The target was a four-helix bundle protein from Bacteroidota, possibly one domain of a longer chain. The site lay across two helical stretches and their adjoining loops, and presented both charged and nonpolar side chains. The binder was a 126-residue nanobody that approached it through CDR2 and CDR3.

Target sequence: MTKEELISRFRDFAIANAELIASLPFNIINKNYSNQLIRCSSSSSANYRAACRAKSTADFINKLKIVEEELDETLHFLDLLKHFNNDLSREIAELEKEGNELLSIIVSAINTIRNKIKT

Starting nanobody: QVQLVESGGGLVQAGGSLRLSCAVSGRSFSDFAFGWFRQAPGKEREFVAGISRSSIFTYVADSAKGRFTISRDNAKNSVYLQMDSLKPEDTALYYCAASEEFNLLLRYLEGGYDYWGQGTQVTVSS

Predicted starting complex, target first:
């Protein structure tokens, strides 16, 4: 998977989270969790783009760790929204699947780089 | 100003396959989610399949699950419905529909879509 393909995949993931948010019933629980979800899912995409422009190996790792954190938070809020929105549980599960795949890719990249640094 | 034009319909024997295409012009293709609907003579128009703007959310009606696949190609400004294992009960006029303000819970309703094509006829003989 090329760098450009992964950038596009993160972008589509951020858009899909926004599509979910737009479909949620308006209430105080969904409002609060959606504010967090849109922030962390869009931030994961933005930080991966920043990682692709890193100026050093250390900068790259630091930016990937931010992406990892944002993806983990995204998965957390998706789980919370799933609990309160049974009508969209299948859609949320699809986002959880994609979020977990992206997270696995990021964690694997971090581990690969860390192993190369251990010389 | 938005125009949706379906193509790819025709006559096919039961068990056969067809691929419907929907070409979009007049506005940015990436702004839209899409649905396919169909209407058999004397019946109400019914949902067949839908795809979100991100393409991550795809839906297929229970009557078509495992047989029909919806996809989109942003580079070609086109939406596709691949129909496999066709049955005589699939005979209908098939419509492409588009929406800018797509709600995932409204994907199966005609009212969830703003723009409609004129339809392409699919006829499945036994």
């Amino acid at each position: 998977m090329t760098k450009e393909e992964l950038i596009s995949r993160f972008r589509d993931f951020a858009i899909a989270n926004a599509e979910l948010i737009a479909s949620l019933p308006f209430n105080i629980i969904n409002k609060n969790y959606s504010n967090q979800l849109i922030r962390c899912s869009s931030s994961s995409s933005a930080n991966y783009r920043a990682a692709c422009r890193a100026k050093s190996t250390a900068d790259f790792i630091n930016k990937l760790k931010i992406v990892e954190e944002e993806l983990d938070e995204t998965l957390h809020f998706l789980d919370l929204l799933k609990h309160f929105n049974n009508d969209l549980s299948r859609e949320i599960a699809e986002l959880e699947k994609e979020g977990n795949e992206l997270l696995s890719i990021i964690v694997s990249a971090i581990n690969t780089i860390r192993n190369k640094i251990k010389t | 100003q938005v125009q949706l034009v379906e193509s790819g319909g025709g006559l096919v024997q039961a068990g056969g396959s067809l691929r419907l295409s929907c070409a979009v012009s007049g506005r940015s293709f990436s702004d839209f989610a899409f649905g396919w609907f169909r209407q058999a003579p004397g019946k109400e128009r019914e949902f067949v399949a839908g795809i979100s703007r991100s393409s991550i959310f795809t839906y297929v009606a229970d009557s078509a699950k495992g047989r029909f696949t919806i996809s989109r190609d942003n580079a070609k400004n086109s939406v596709y419905l691949q129909m496999d294992s066709l049955k005589p009960e699939d005979t209908a006029l098939y419509y492409c529909a588009a929406s800018e303000e797509f709600n995932l819970l409204l994907r199966y309703l005609e009212g969830g879509y703003d723009y409609w094509g004129q339809g392409t006829q699919v006829t499945v003989s036994s």

Residues are numbered sequentially along each chain, not by an antibody scheme. All structures, and all judgments of whether binding rose, fell or held, were computed rather than measured. Each mutant was made from the best design so far, called the parent, and compared with it.

## Mutant 1

The predicted binding call for p.Tyr59Asp was a gain. In CDR2, Tyr59 had lain against target Glu91 and hydrogen-bonded to it. Aspartate instead formed a salt bridge with target Arg90, and this charge pairing probably outweighed the lost contact. The mutant became the parent.

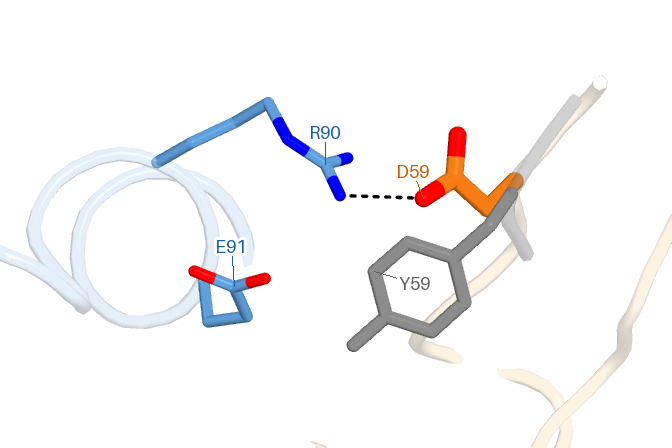
p.Tyr59Asp beside target Arg90 and Glu91, with the old side chain gray, the new one orange and target residues blue. Dashes in these pictures mark polar contacts in a single prediction; only those that persist from model to model count as bonds in the text.

## Mutant 2

Binding was examined for p.Arg107Asp, and the predicted result was a large loss. In CDR3, Arg107 had bridged to target Glu91 while sitting near the like-charged target Arg90. The mutant could not be placed reliably on the target. An acid close to Glu91 may have turned attraction into repulsion.

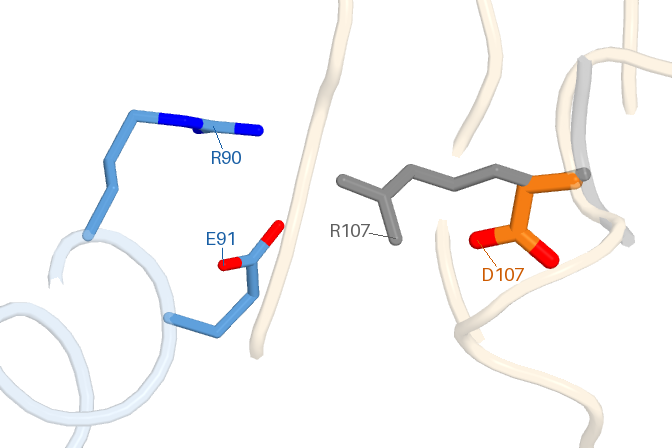
p.Arg107Asp laid onto the parent's pose, near target Arg90 and Glu91.

## Mutant 3

Introducing p.Phe57Asn/p.Asp59Arg/p.Asn103Phe/p.Leu104Asn sharply lowered predicted affinity, leaving no trustworthy model of the complex. Binder Phe57 had covered target Ala16, Glu19, Glu91, Glu94 and Leu95, while Asn103 and Leu104 had met target Ser23. The mutations made two hydrophobic side chains polar and reversed the charge facing target Arg90, but their effects could not be separated.

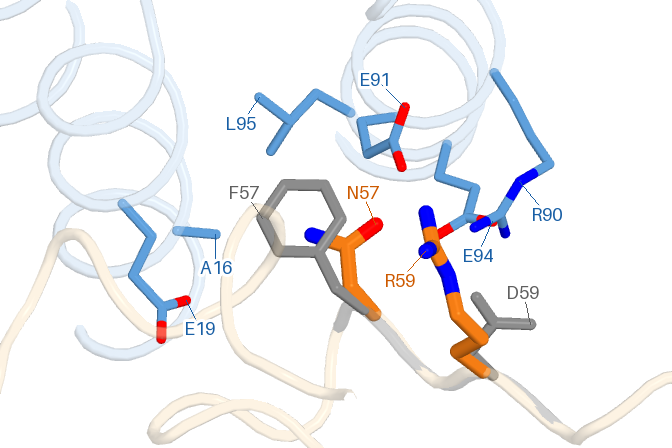
p.Phe57Asn/p.Asp59Arg laid onto the parent's pose, near target Ala16, Glu19, Arg90, Glu91 and Leu95.

## Mutant 4

The computed call for p.Phe57Lys/p.Phe102His was a large loss, and the binding mode was uncertain. Both phenylalanines had rested against target Glu19, with Phe57 also reaching target Ala16 and Leu95. Lysine might suit the nearby glutamates, but it lacks a ring's broad nonpolar face. Either mutation could have been responsible.

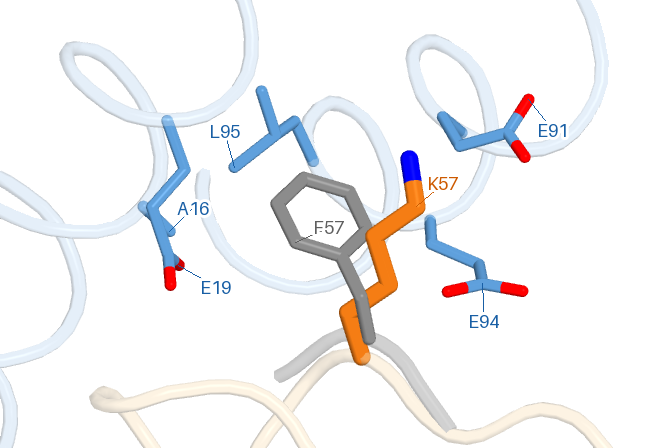
p.Phe57Lys laid onto the parent's pose, near target Ala16, Glu19, Glu91, Glu94 and Leu95.

## Mutant 5

For p.Asp59Tyr/p.Phe102Leu/p.Asn103Asp/p.Arg107Leu, modelled binding fell far below the parent's, with no dependable placement. The mutations removed the side chains that had bridged to target Arg90 and Glu91, shrank one that met target Glu19, and put an acid where Asn103 had touched target Ser23. No single cause could be assigned.

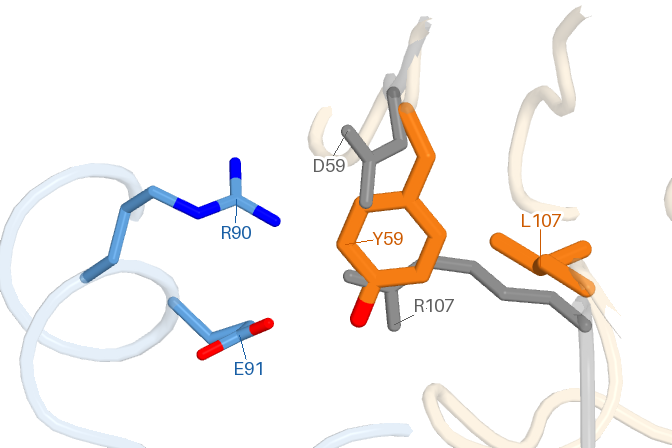
p.Asp59Tyr/p.Arg107Leu laid onto the parent's pose, near target Arg90 and Glu91.

## Mutant 6

Introducing p.Ile56His greatly reduced expected affinity. Ile56 of CDR2 had rested on target Ala16, and the mutant's position was too uncertain to assign new contacts. A polar imidazole was probably a poor partner for that nonpolar spot.

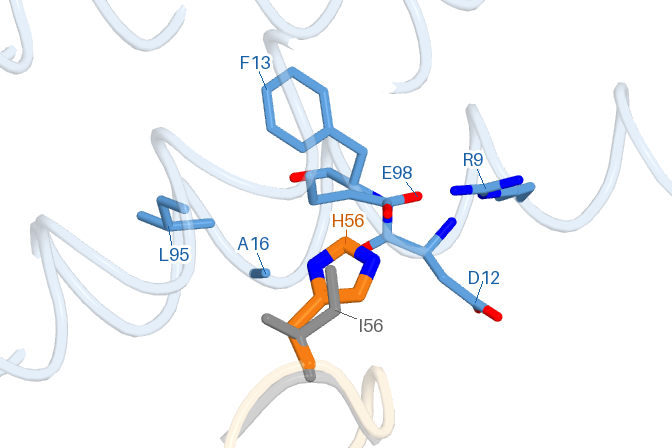
p.Ile56His laid onto the parent's pose, near target Asp12, Phe13, Ala16 and Leu95.

## Mutant 7

The predicted call for p.Arg53Asn was a large loss, without a credible bound model. Arg53 of CDR2 had hydrogen-bonded to target Glu19 through its backbone, which asparagine also possesses, so the contacts did not explain the result. The positive charge may have mattered on this acidic surface. Like mutants 2 to 6, this one was discarded.

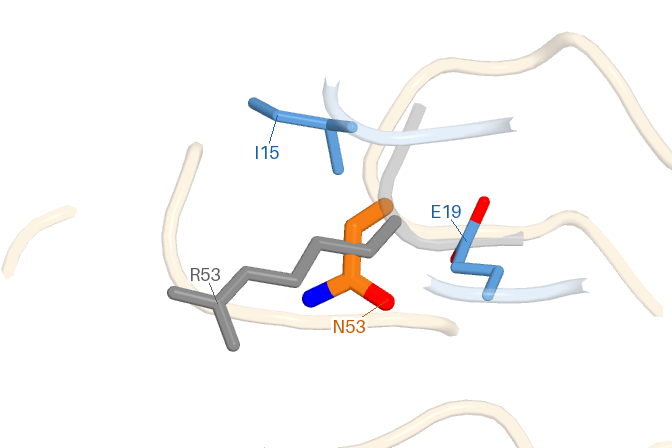
p.Arg53Asn laid onto the parent's pose, near target Ile15 and Glu19.

## Mutant 8

Binding was examined for p.Ile56Phe/p.Leu105Arg, and the computed result was a gain. Phe56 kept the contact with target Ala16 and extended to Glu94, Leu95 and Glu98. In CDR3, Leu105 had only grazed target Ser23 and Leu88. Arginine, with its long stem and charged tip, lay along Leu88, hydrogen-bonded to the Ser23 backbone and formed a salt bridge with target Asp87. Either mutation could have helped, and both were carried forward.

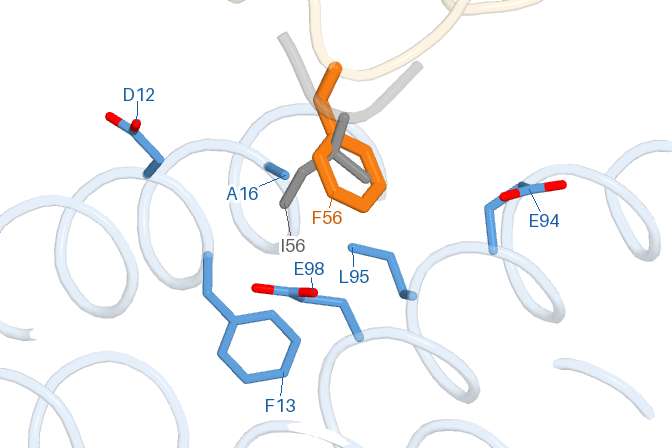
p.Ile56Phe near target Ala16, Glu94, Leu95 and Glu98.

## Mutant 9

Introducing p.Phe56Tyr/p.Asp59Glu/p.Asn103Tyr/p.Arg105Gln lowered predicted affinity steeply and left the complex unresolved. Glutamine could not reproduce the salt bridge to target Asp87. The other mutations added a hydroxyl to the ring near target Leu95, lengthened the acid facing target Arg90, and added bulk beside target Ser23. Their shares of the loss were unknown, and the parent was retained.

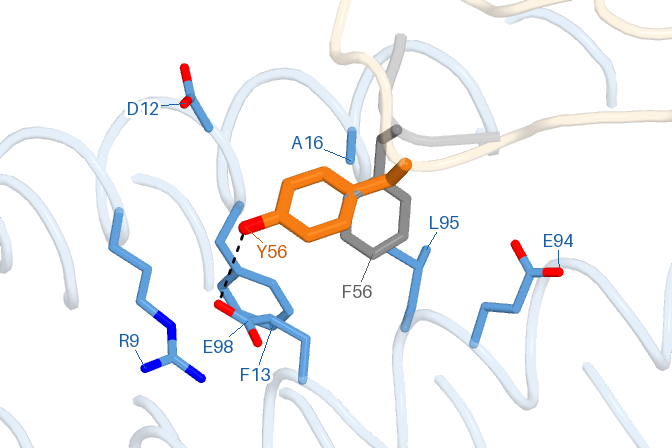
p.Phe56Tyr near target Ala16, Glu94, Leu95 and Glu98.

## Mutant 10

The modelled call for p.Leu104Phe was a large loss. Leu104 of CDR3 had contacted target Glu19 and Ser23, with a backbone hydrogen bond to the latter. Phenylalanine kept these and also reached target Leu20, Leu88 and Glu91, but the bridge from binder Asp59 to target Arg90 disappeared. The larger side chain may have shifted the binder despite touching more of the target. It was not kept.

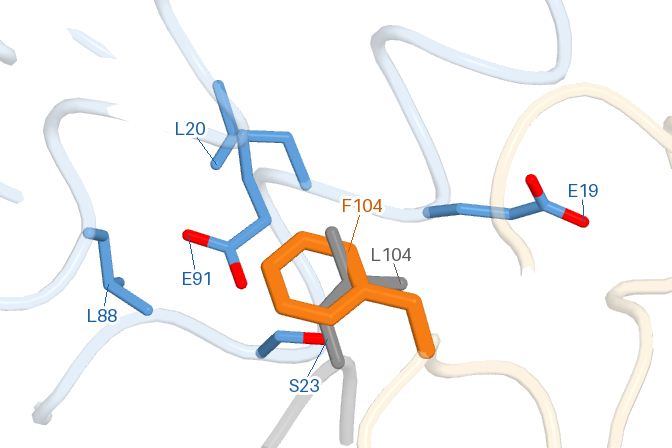
p.Leu104Phe among target Glu19, Leu20, Ser23, Leu88 and Glu91.

## Mutant 11

For p.Asp59Tyr/p.Phe102Leu, predicted binding improved on the parent's. Tyr59 traded the bridge to target Arg90 for its original hydrogen bond to Glu91. Phe102 had only brushed target Ala22 and Ser23, whereas leucine settled against Glu19, although binder Leu104 lost its packing with Ser23.

Because aspartate had earlier outperformed tyrosine, Leu102 was the likelier source of the gain, but it was never tested alone. The same pair had appeared in mutant 5, so accompanying mutations or the different parent evidently mattered. This mutant became the parent.

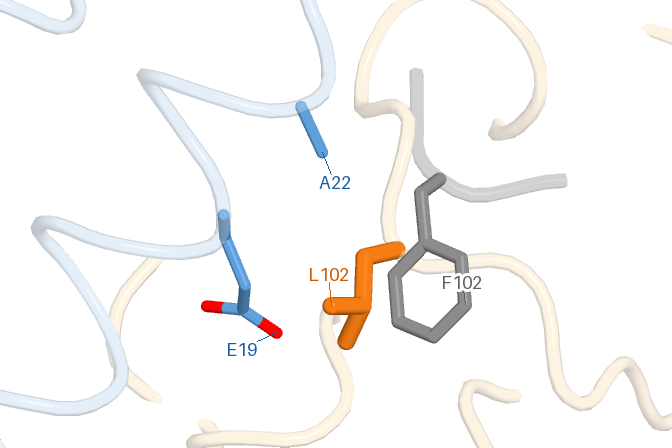
p.Phe102Leu beside target Glu19 and Ala22.

## Mutant 12

Introducing p.Leu104Arg greatly lowered computed affinity. Arginine kept the backbone bond to target Ser23 and, in place of leucine's contact with Glu19, bonded to the Asp87 backbone and bridged to Glu91. Meanwhile, binder Ser52 lost its hydrogen bond to Glu19, and binder Phe56 moved from target Glu94 and Leu95 toward Asp12 and Phe13. Extra bulk at position 104 again appeared to disturb CDR2, and the mutant was dropped.

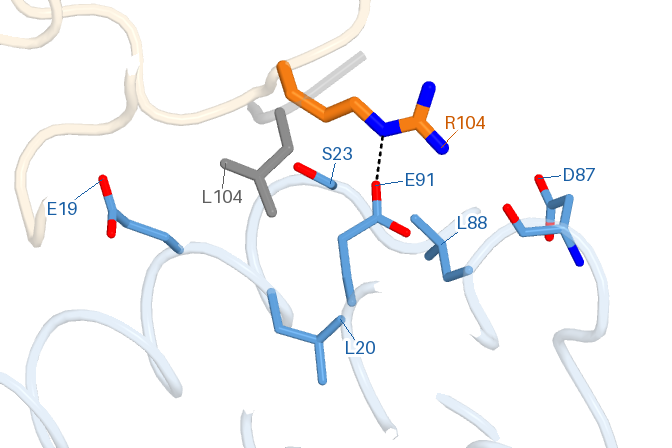
p.Leu104Arg near target Glu19, Ser23, Asp87 and Glu91.

## Mutant 13

The predicted call for p.Ser52Thr/p.Tyr59Glu was a loss. Thr52 preserved the hydrogen bond to target Glu19 and added packing there. Glu59 exchanged the bond to target Glu91 for a salt bridge with Arg90. Binder Leu104 gained contacts, but binder Arg107 came close to Arg90, and that repulsion may have offset the benefits. Neither mutation was kept.

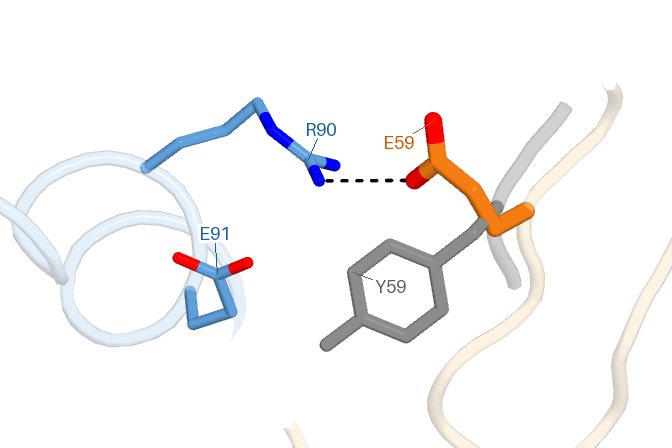
p.Tyr59Glu beside target Arg90 and Glu91.

## Mutant 14

Binding was examined for p.Ser54Thr/p.Tyr59Lys, and the expected result was a loss. Ser54 had touched target Ile15 and Ala16 and bonded to Glu19 through both backbone and side chain. Thr54 lay against Asp12 and Ile15 without those bonds, and binder Ser52 also released Glu19. Lys59 found no stable partner to replace Glu91. The broken hydrogen bonds offered a plausible explanation, and the parent stood.

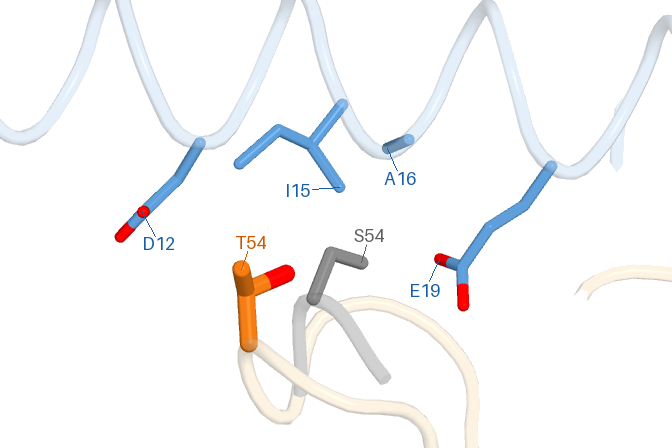
p.Ser54Thr near target Asp12, Ile15, Ala16 and Glu19.

## Mutant 15

Introducing p.Phe34Val/p.Phe56Ile/p.Ser99Thr/p.Gly111Ser raised predicted affinity. Position 34 in CDR1 and positions 99 and 111 in CDR3 had no lasting target contact before or after, and Ile56 retained only target Ala16. However, binder Arg53, Ser54 and Phe57 gained contacts with target Ile15, Asp12 and Glu19, respectively. CDR2 may have seated more closely, though no one mutation could be credited. All four were carried forward.

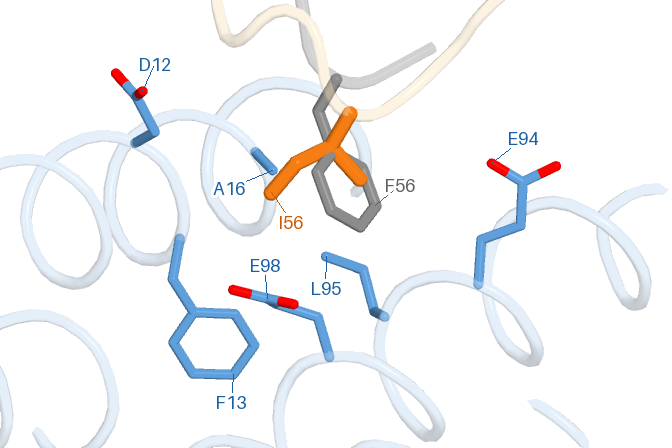
p.Phe56Ile near target Ala16, Glu94, Leu95 and Glu98.

## Mutant 16

The computed call for p.Ile56Leu/p.Arg107Leu was essentially no change. Leu56 reached beyond target Ala16 to Glu94 and Leu95, while binder Ser54 lost contact with target Asp12 and binder Asn103 with target Ser23. Neither residue at position 107 engaged the target steadily, suggesting that arginine was dispensable in this background. The parent was retained.

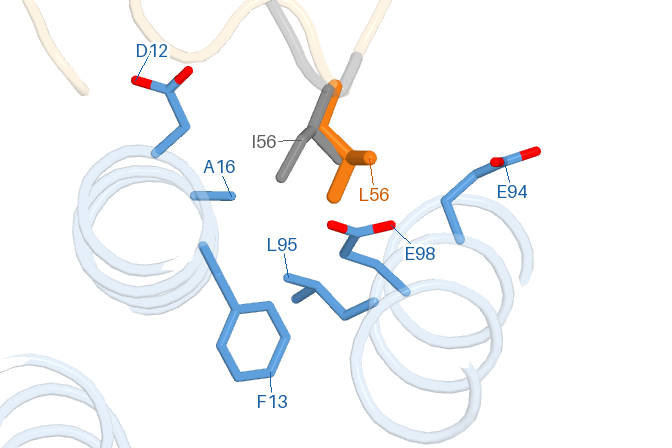
p.Ile56Leu near target Ala16, Glu94 and Leu95.

## The final design

Mutant 15 was the best overall, with a confidently modelled interface and far better predicted binding than the starting nanobody. Its net change was p.Phe34Val/p.Ser99Thr/p.Phe102Leu/p.Leu105Arg/p.Gly111Ser, since positions 56 and 59 had reverted.

Final sequence: QVQLVESGGGLVQAGGSLRLSCAVSGRSFSDFAVGWFRQAPGKEREFVAGISRSSIFTYVADSAKGRFTISRDNAKNSVYLQMDSLKPEDTALYYCAATEELNLRLRYLESGYDYWGQGTQVTVSS

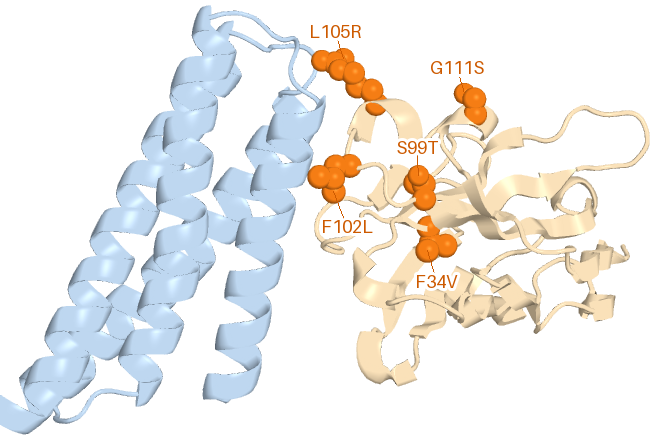
The final complex, with the target pale blue, the binder pale orange and side chains that differ from the start as orange spheres.

The predictions favored a CDR2 that held target Glu19 through small hydroxyl side chains at 52 and 54 and the backbones of 53 and 54, with arginine retained at 53. They favored a hydrophobic residue at 56 over target Ala16, and Phe57 spanning Ala16, Glu19, Glu91 and Leu95. Position 59 accepted tyrosine bonding to target Glu91 or aspartate pairing with Arg90, depending on the background.

In CDR3, the favored arrangement had leucines at 102 and 104 against target Glu19, Asn103 beside Ser23, and Arg105 linking Ser23 to Asp87 and Leu88. The clearest substitutions to avoid were asparagine at 53, histidine at 56, phenylalanine or arginine at 104, and aspartate at 107. Polar replacements of Phe57 and threonine at 54 were suspect, but were tested only in combinations. Overall, the predictions favored preserving the hydrogen bonds around Glu19 and the fit of both loops over adding contacts at any one residue.